# A nanobody against a Clostridium helix-turn-helix protein

The starting design was a nanobody that sat with all three CDRs against helices and loops of its target, a helix-turn-helix domain protein from Clostridium.

Target sequence: MVVNRDVIRTLLKENQWSQNELANRVGVSRVTISRILNNKRGAGRKVIGGLIRTFPNQGVSTLFIDIYKNKEEVL

Starting nanobody: EVQLVESGGGVVQPGGSLRLSCAASGFTFSKKIMYWYRQAAGIERELIASILPSGRGYYVDSVKGRFTISRDNSENTMYLQMNSLRAEDTGLYYCAKLRPTGSSGPPGGVPPFYWGQGTLVTVSS

Folding the sequences together gives this model.
Amino acid sequence: MVVNRDVIRTLLKENQWSQNELANRVGVSRVTISRILNNKRGAGRKVIGGLIRTFPNQGVSTLFIDIYKNKEEVL
Amino acid sequence: EVQLVESGGGVVQPGGSLRLSCAASGFTFSKKIMYWYRQAAGIERELIASILPSGRGYYVDSVKGRFTISRDNSENTMYLQMNSLRAEDTGLYYCAKLRPTGSSGPPGGVPPFYWGQGTLVTVSS
């Protein structure tokens, strides 16, 4: 799964959270968050689980892009 | 002050269609993620769709392909087009937006939402 970076960036702005604040809530380093937000590669299991715990109201289909399953939604 | 007002609910036959509206005020609508939730009797509210400021929509599997979320930023209004309605779609439909708490929000807590009053959708056989 690839993190939906546009959603995550919008959520940070809406909550007025820094990348540090998100990192603390997810349980990873700020550098890890920065890489994920600036890189199109997939997130590790710790980041995936942490984002779901941090934003339980967003749902997996909102937080992540499944390249193989959701290709038509990207278009 | 933030206000969210849903409308467009009603009674419809299975296979039918409805279009819900959410009129928003008291915030910069065009910059916020907006959400549709629903609540069947005896069940917690469940997310069904969300929409970015850009108009890009995301859906839970149970409504994917049948429902379309959209927005008109010039009218401060979000919509939910519901097609191929089923009895299990019956419920109270809410629009919602995040209530920002900043860095001072409770540790481990879920960021709260503003909610509308809801609009009732009944899919009757």

Residues are numbered sequentially along each chain, without an antibody scheme. The binder's Ile33, Leu52 and Pro53 lay along the target helix bearing Val7, Thr10 and Leu11. Its Tyr35, Tyr37 and Phe113 met the target loop at Asn57 and Gln58, while CDR3 also reached target Trp17. All structures and binding effects here, however plausible, were computed rather than measured.

## CDR3 and the surface around target Trp17 and Asn57

The first trial changed Ser104 to Gly, and the variant was predicted to bind about as well as the start. Neither residue made a lasting contact with the target, which probably explains the indifference. Nearby, Pro100 gained packing against target Glu14 and Thr101 a backbone hydrogen bond to target Asn15, to no evident benefit. The start remained the working design, the base for the next replacement.

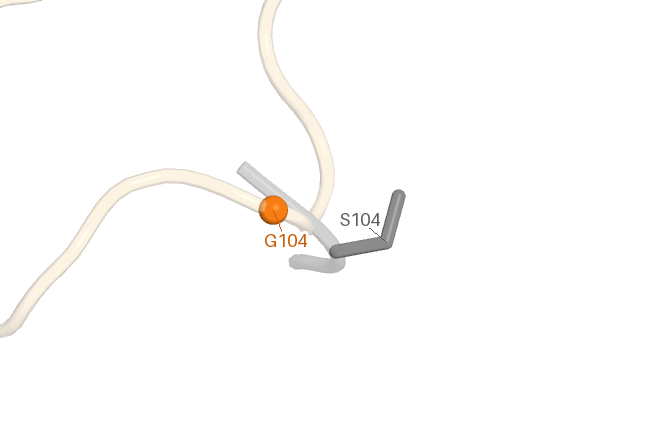
Ser104 to Gly, with the old side chain gray and the new residue orange; target residues, blue in close-ups, are too distant to appear here. Each close-up shows one of several predicted models, with close polar atoms joined by dashes; a bond that most other predictions lack is treated as absent in the text.

Applied to the working design, Ser103 to Pro favored predicted binding and was kept. The serine had only grazed target Asn15, Gln16, Trp17 and Glu21, whereas the proline settled against Gln16. The binder's Thr101 also gained hydrogen bonds to target Asn15 and Trp17. Proline restricts the backbone, so it may have held CDR3 in a shape suited to this patch.

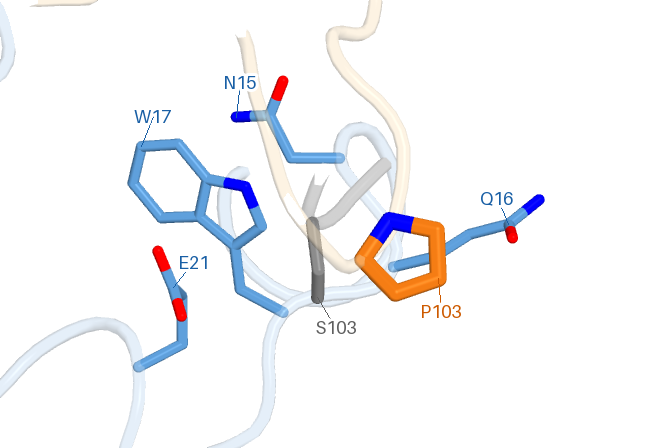
Ser103 to Pro, with target Asn15, Gln16, Trp17 and Glu21.

For Phe113 to Thr, the computed effect on binding was strongly unfavorable. The phenyl ring had rested against target Asn57, and without it the binder could not be placed reliably. A small, branched threonine presumably could not cover the same surface as a broad, flat ring.

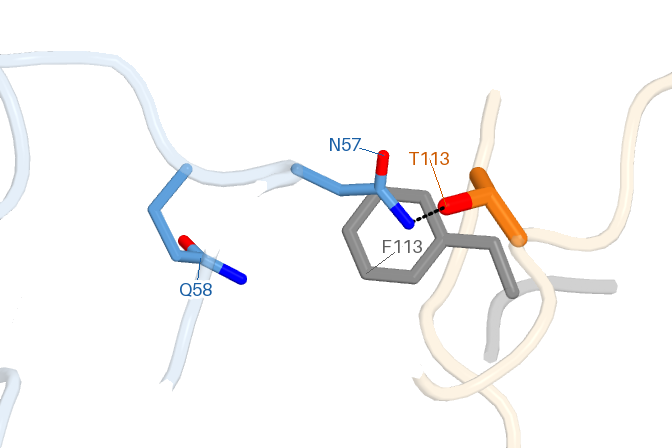
Phe113 to Thr, beside target Asn57 and Gln58.

With Pro100 changed to Gly, the modelled grip was looser than before. Proline had leaned on target Glu14, while glycine only brushed Glu14 and Asn15. Lost packing and a more flexible loop are both plausible causes, and contacts gained elsewhere with target Gln58, Ser61 and Thr62 did not compensate.

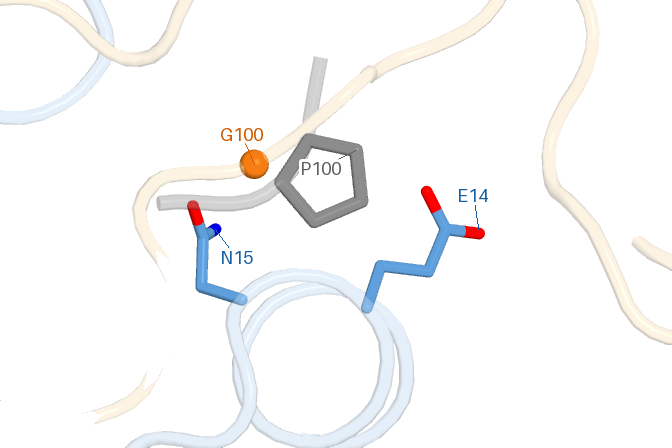
Pro100 to Gly, beside target Glu14 and Asn15.

## Around target Gln58 and Thr62

Tyr35 to His together with Ser50 to His left the predicted hold far looser. Tyr35 had both packed against and hydrogen-bonded to target Gln58, and Ser50 had done the same with target Thr62. The variant had no dependable pose. Histidine is shorter than tyrosine and much bulkier than serine, so either a gap or crowding could have been responsible.

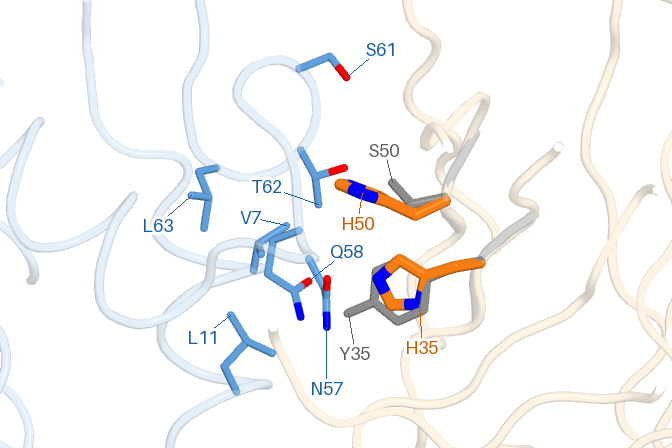
Tyr35 to His and Ser50 to His, laid onto the earlier pose, with target residues including Gln58 and Thr62.

Introduced alone, Tyr35 to Ile severely compromised the expected affinity, again leaving the binder's placement uncertain. Isoleucine is hydrophobic but has neither the ring nor the hydroxyl with which tyrosine could engage target Gln58. This suggested that losing the tyrosine might have been enough to explain the previous trial, without showing that His50 was harmless.

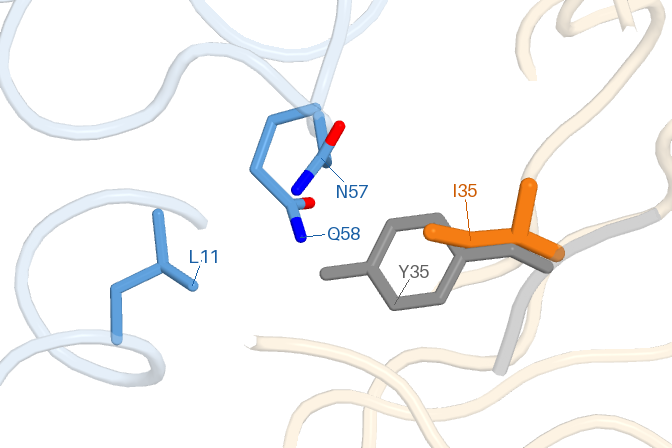
Tyr35 to Ile, with target Leu11, Asn57 and Gln58.

The Tyr58 to Gly variant was predicted to be a far worse binder than the working design. This CDR2 tyrosine had covered target Asn4 and Val7 and hydrogen-bonded to Asn4. No convincing pose emerged with glycine, probably because removing the whole side chain took away an anchor.

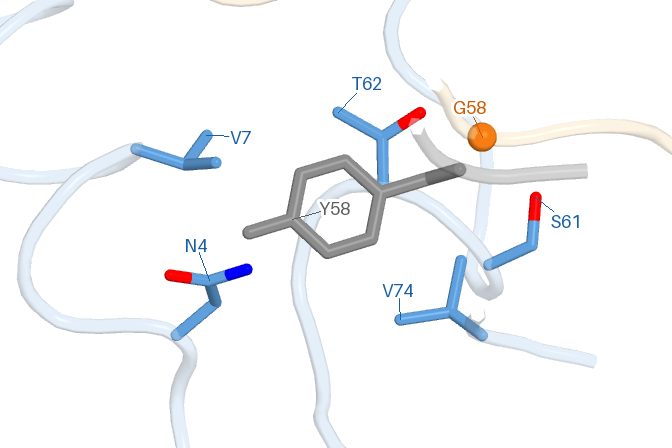
Tyr58 to Gly, with target residues including Asn4, Val7 and Thr62.

## CDR3 near target Arg25 and Phe55

Made together, Pro106 to Tyr and Pro111 to Leu disfavored computed binding. Position 106 went from skimming target Arg25 to forming a backbone hydrogen bond with it. Leu111 retained the contact with target Trp17 and added others with Phe55 and Asn57, but the binder's Pro103 came away from target Gln16. Removing two prolines may have cost more in loop rigidity than the new contacts repaid, though neither replacement was tested alone.

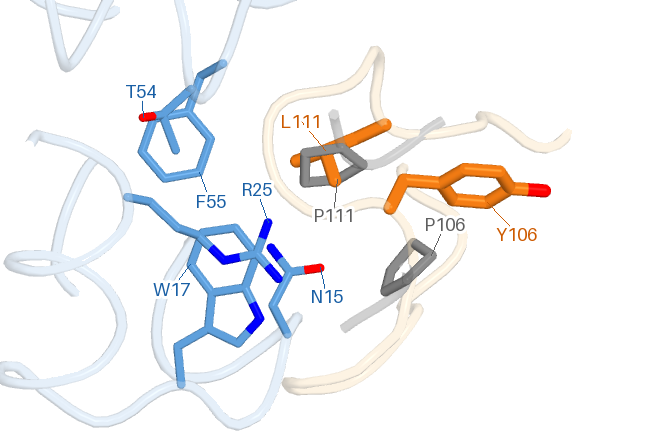
Pro106 to Tyr and Pro111 to Leu, with target residues including Trp17, Arg25 and Phe55.

## The target helix from Asp6 to Glu14

For Ile33 to Ser, the predicted effect was heavily unfavorable. Isoleucine had sat against target Val7, Thr10 and Leu11, with a backbone hydrogen bond to Glu14. The serine variant could not be positioned with confidence, and its small polar side chain likely left this mostly nonpolar patch poorly covered.

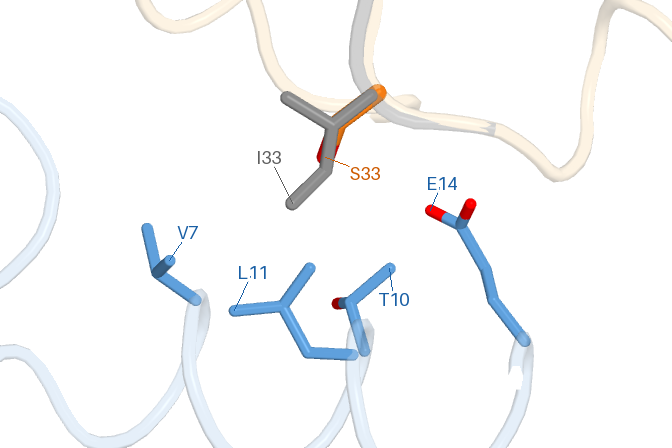
Ile33 to Ser, laid onto the earlier pose, with target Val7, Thr10, Leu11 and Glu14.

Changing Ile33 to Leu made the modelled grip tighter, and the leucine joined Pro103 in the working design. It touched the same target residues and kept the backbone hydrogen bond, so the contacts alone did not explain the gain. Leucine branches farther from the backbone and may simply have fitted the helix face more comfortably.

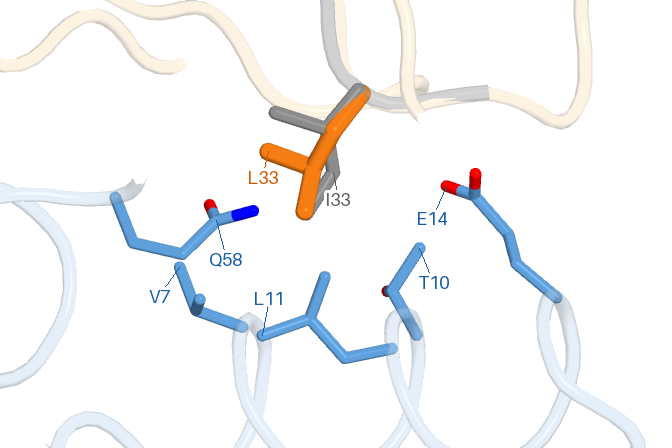
Ile33 to Leu, with target Val7, Thr10, Leu11, Glu14 and Gln58.

Leu52 to Lys combined with Thr101 to Lys left the expected hold much looser, with no trustworthy pose. Leu52 had lain against target Asp6 and Val7, while Thr101 had hydrogen-bonded to target Asn15 and Trp17. A lysine near Asp6 might look attractive, but partly burying a charge is costly. Either replacement could have done the damage.

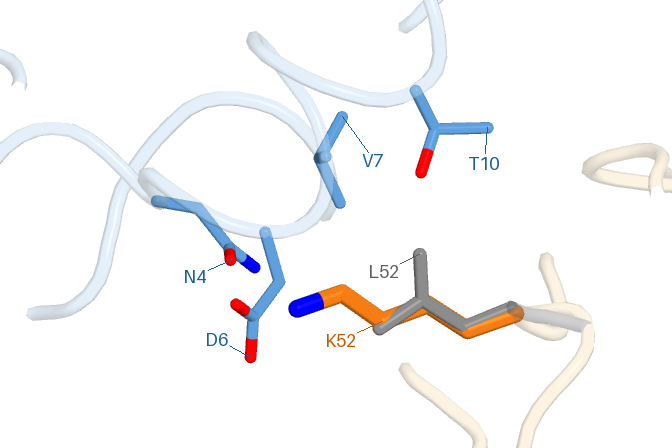
Leu52 to Lys, laid onto the earlier pose, with target Asn4, Asp6, Val7 and Thr10.

Introduced into CDR2, Pro53 to Leu sharply reduced the predicted affinity. Proline had rested on target Thr10, and the leucine variant found no reliable placement. Since leucine is also nonpolar, the position seemed to need proline's compact shape or its backbone constraint.

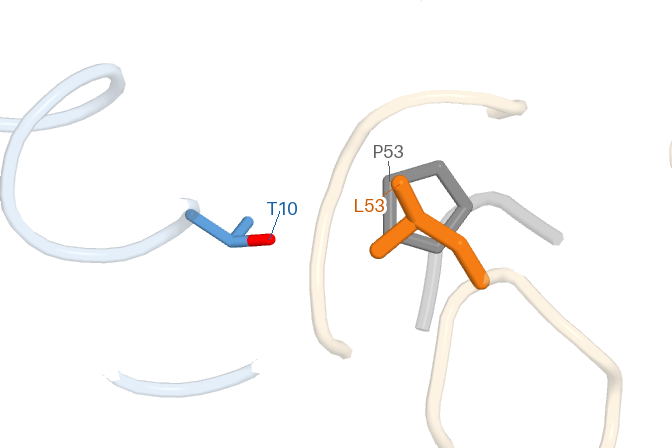
Pro53 to Leu, beside target Thr10.

The Leu98 to Gly variant was computed to be a worse binder than the working design. Leucine had packed against target Glu14, whose side chain offers a nonpolar stem beneath its charge, while glycine made no consistent contact. A new salt bridge between binder Asp61 and target Lys69 apparently fell short of making up the loss.

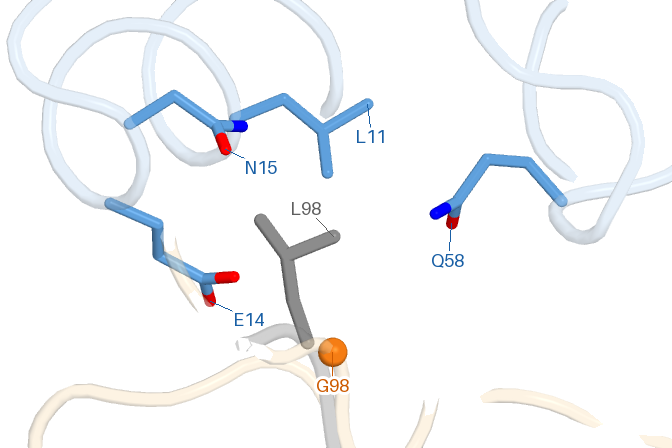
Leu98 to Gly, with target Leu11, Glu14, Asn15 and Gln58.

## CDR3 along target Asn15 to Arg25, and the CDR2 flank

Applied to the working design, Gly109 to Phe was roughly neutral for predicted binding and was not kept. Both residues hydrogen-bonded to target Arg25 through the backbone, which needs no particular side chain. The ring added no packing, and the binder's Pro100 lost its contact with target Glu14.

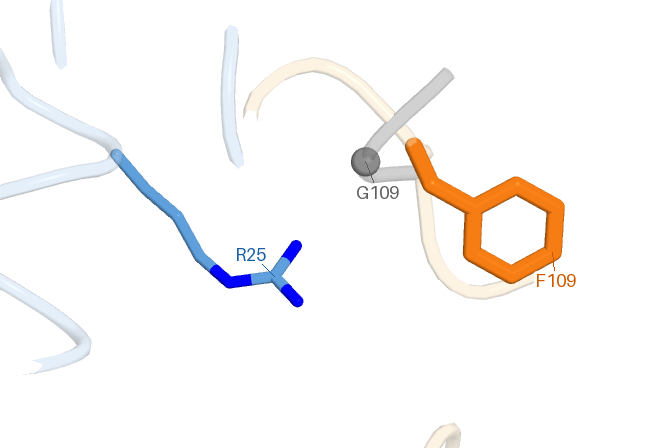
Gly109 to Phe, beside target Arg25.

For Thr101 to Ile with Ser104 to Gly, the computed effect was favorable, and both were carried forward. Ile101 kept the backbone hydrogen bond to target Asn15 and traded a hydrogen bond to target Trp17 for packing, a natural role for a nonpolar side chain beside an indole ring. Gly104 formed a backbone hydrogen bond to target Glu21, where serine had made no stable contact. That glycine had been neutral earlier, but before Pro103 was present, so the credit could not be assigned to either replacement.

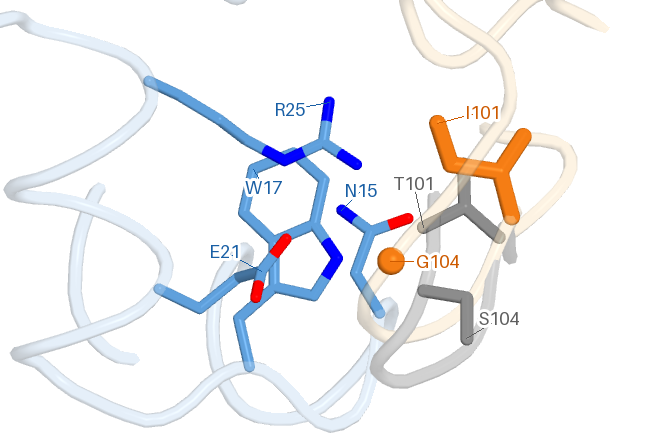
Thr101 to Ile and Ser104 to Gly, with target Asn15, Trp17, Glu21 and Arg25.

With Tyr58 changed to Trp and Ile101 to Val, the predicted grip loosened. Tryptophan still covered target Asn4 and Val7 but lost the hydrogen bond to Asn4. Valine kept the contacts with target Asn15 and Trp17, though with one carbon fewer. The missing bond, the thinner packing or both may have mattered.

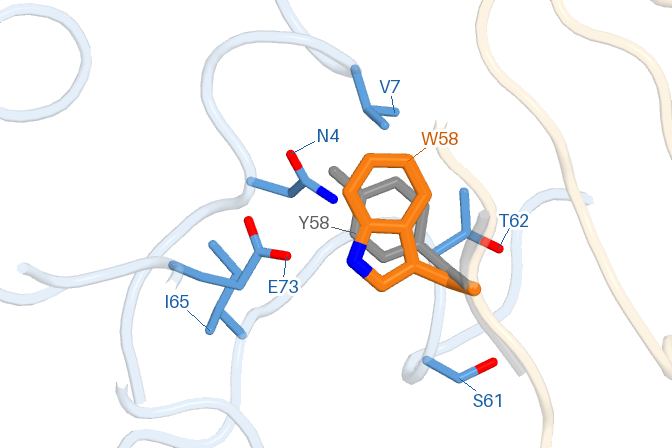
Tyr58 to Trp, with target residues including Asn4, Val7 and Thr62.

Arg56 to Met plus Pro100 to Tyr left the modelled hold far looser. Position 56 had no steady partner before or after. Tyr100 gave up the proline's contact with target Glu14 to lie against Asn15 and Gln16, hydrogen-bonding to the latter. Meanwhile Ile101 lost its bond to target Asn15, and Leu33 and Ser50 lost packing on target Val7 and Thr62, respectively. The bulky tyrosine may have shifted the binder, although a contribution from Met56 could not be excluded.

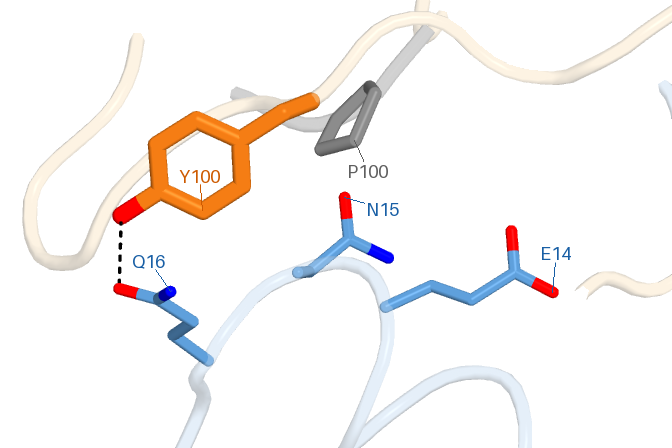
Pro100 to Tyr, with target Glu14, Asn15 and Gln16.

Introduced together, Tyr59 to Arg and Phe113 to Thr badly compromised the expected affinity. Position 59 only grazed target Ser61 with either residue. Thr113 replaced the ring's packing on target Asn57 with a hydrogen bond, while Leu33 and Leu98 slipped off target Val7 and Glu14. Thr113 had already been very damaging alone, making it the likelier cause.

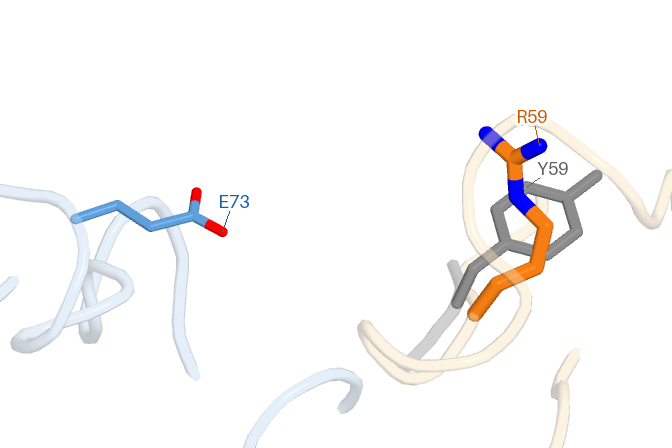
Tyr59 to Arg, with target Glu73.

## The whole interface

The best design carried Ile33 to Leu, Thr101 to Ile, Ser103 to Pro and Ser104 to Gly. It was predicted to bind far better than the start, with a confidently modelled interface.

Final nanobody: EVQLVESGGGVVQPGGSLRLSCAASGFTFSKKLMYWYRQAAGIERELIASILPSGRGYYVDSVKGRFTISRDNSENTMYLQMNSLRAEDTGLYYCAKLRPIGPGGPPGGVPPFYWGQGTLVTVSS

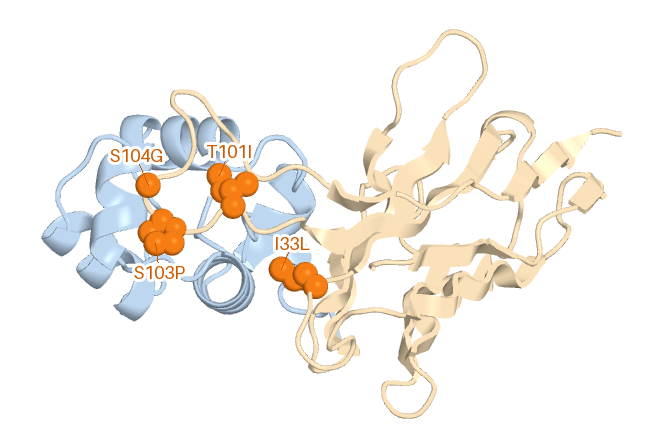
The final complex, with the target pale blue, the binder pale orange and the side chains that differ from the start as orange spheres.

For this target, the predictions favored close nonpolar packing along its helix from Asp6 to Glu14, supplied by binder leucines at 33, 52 and 98 and compact prolines at 53 and 100. They also favored aromatic anchors: hydrogen-bonding tyrosines at 35 and 58 for target Gln58 and Asn4, and phenylalanine at 113 for target Asn57. Around target Trp17, the preferred CDR3 had proline at 103 and the pairing of Ile101 with Gly104, combining packing with backbone hydrogen bonds.

The predictions argued against shrinking the aromatic anchors, putting a small polar residue at 33, or cutting 98 or 100 back to glycine. Replacing interface prolines with larger residues and placing lysines at 52 and 101 also fared poorly, although most of that evidence came from paired replacements. Extra hydrogen bonds did not rescue predicted binding in variants that gave up an aromatic anchor or an interface proline.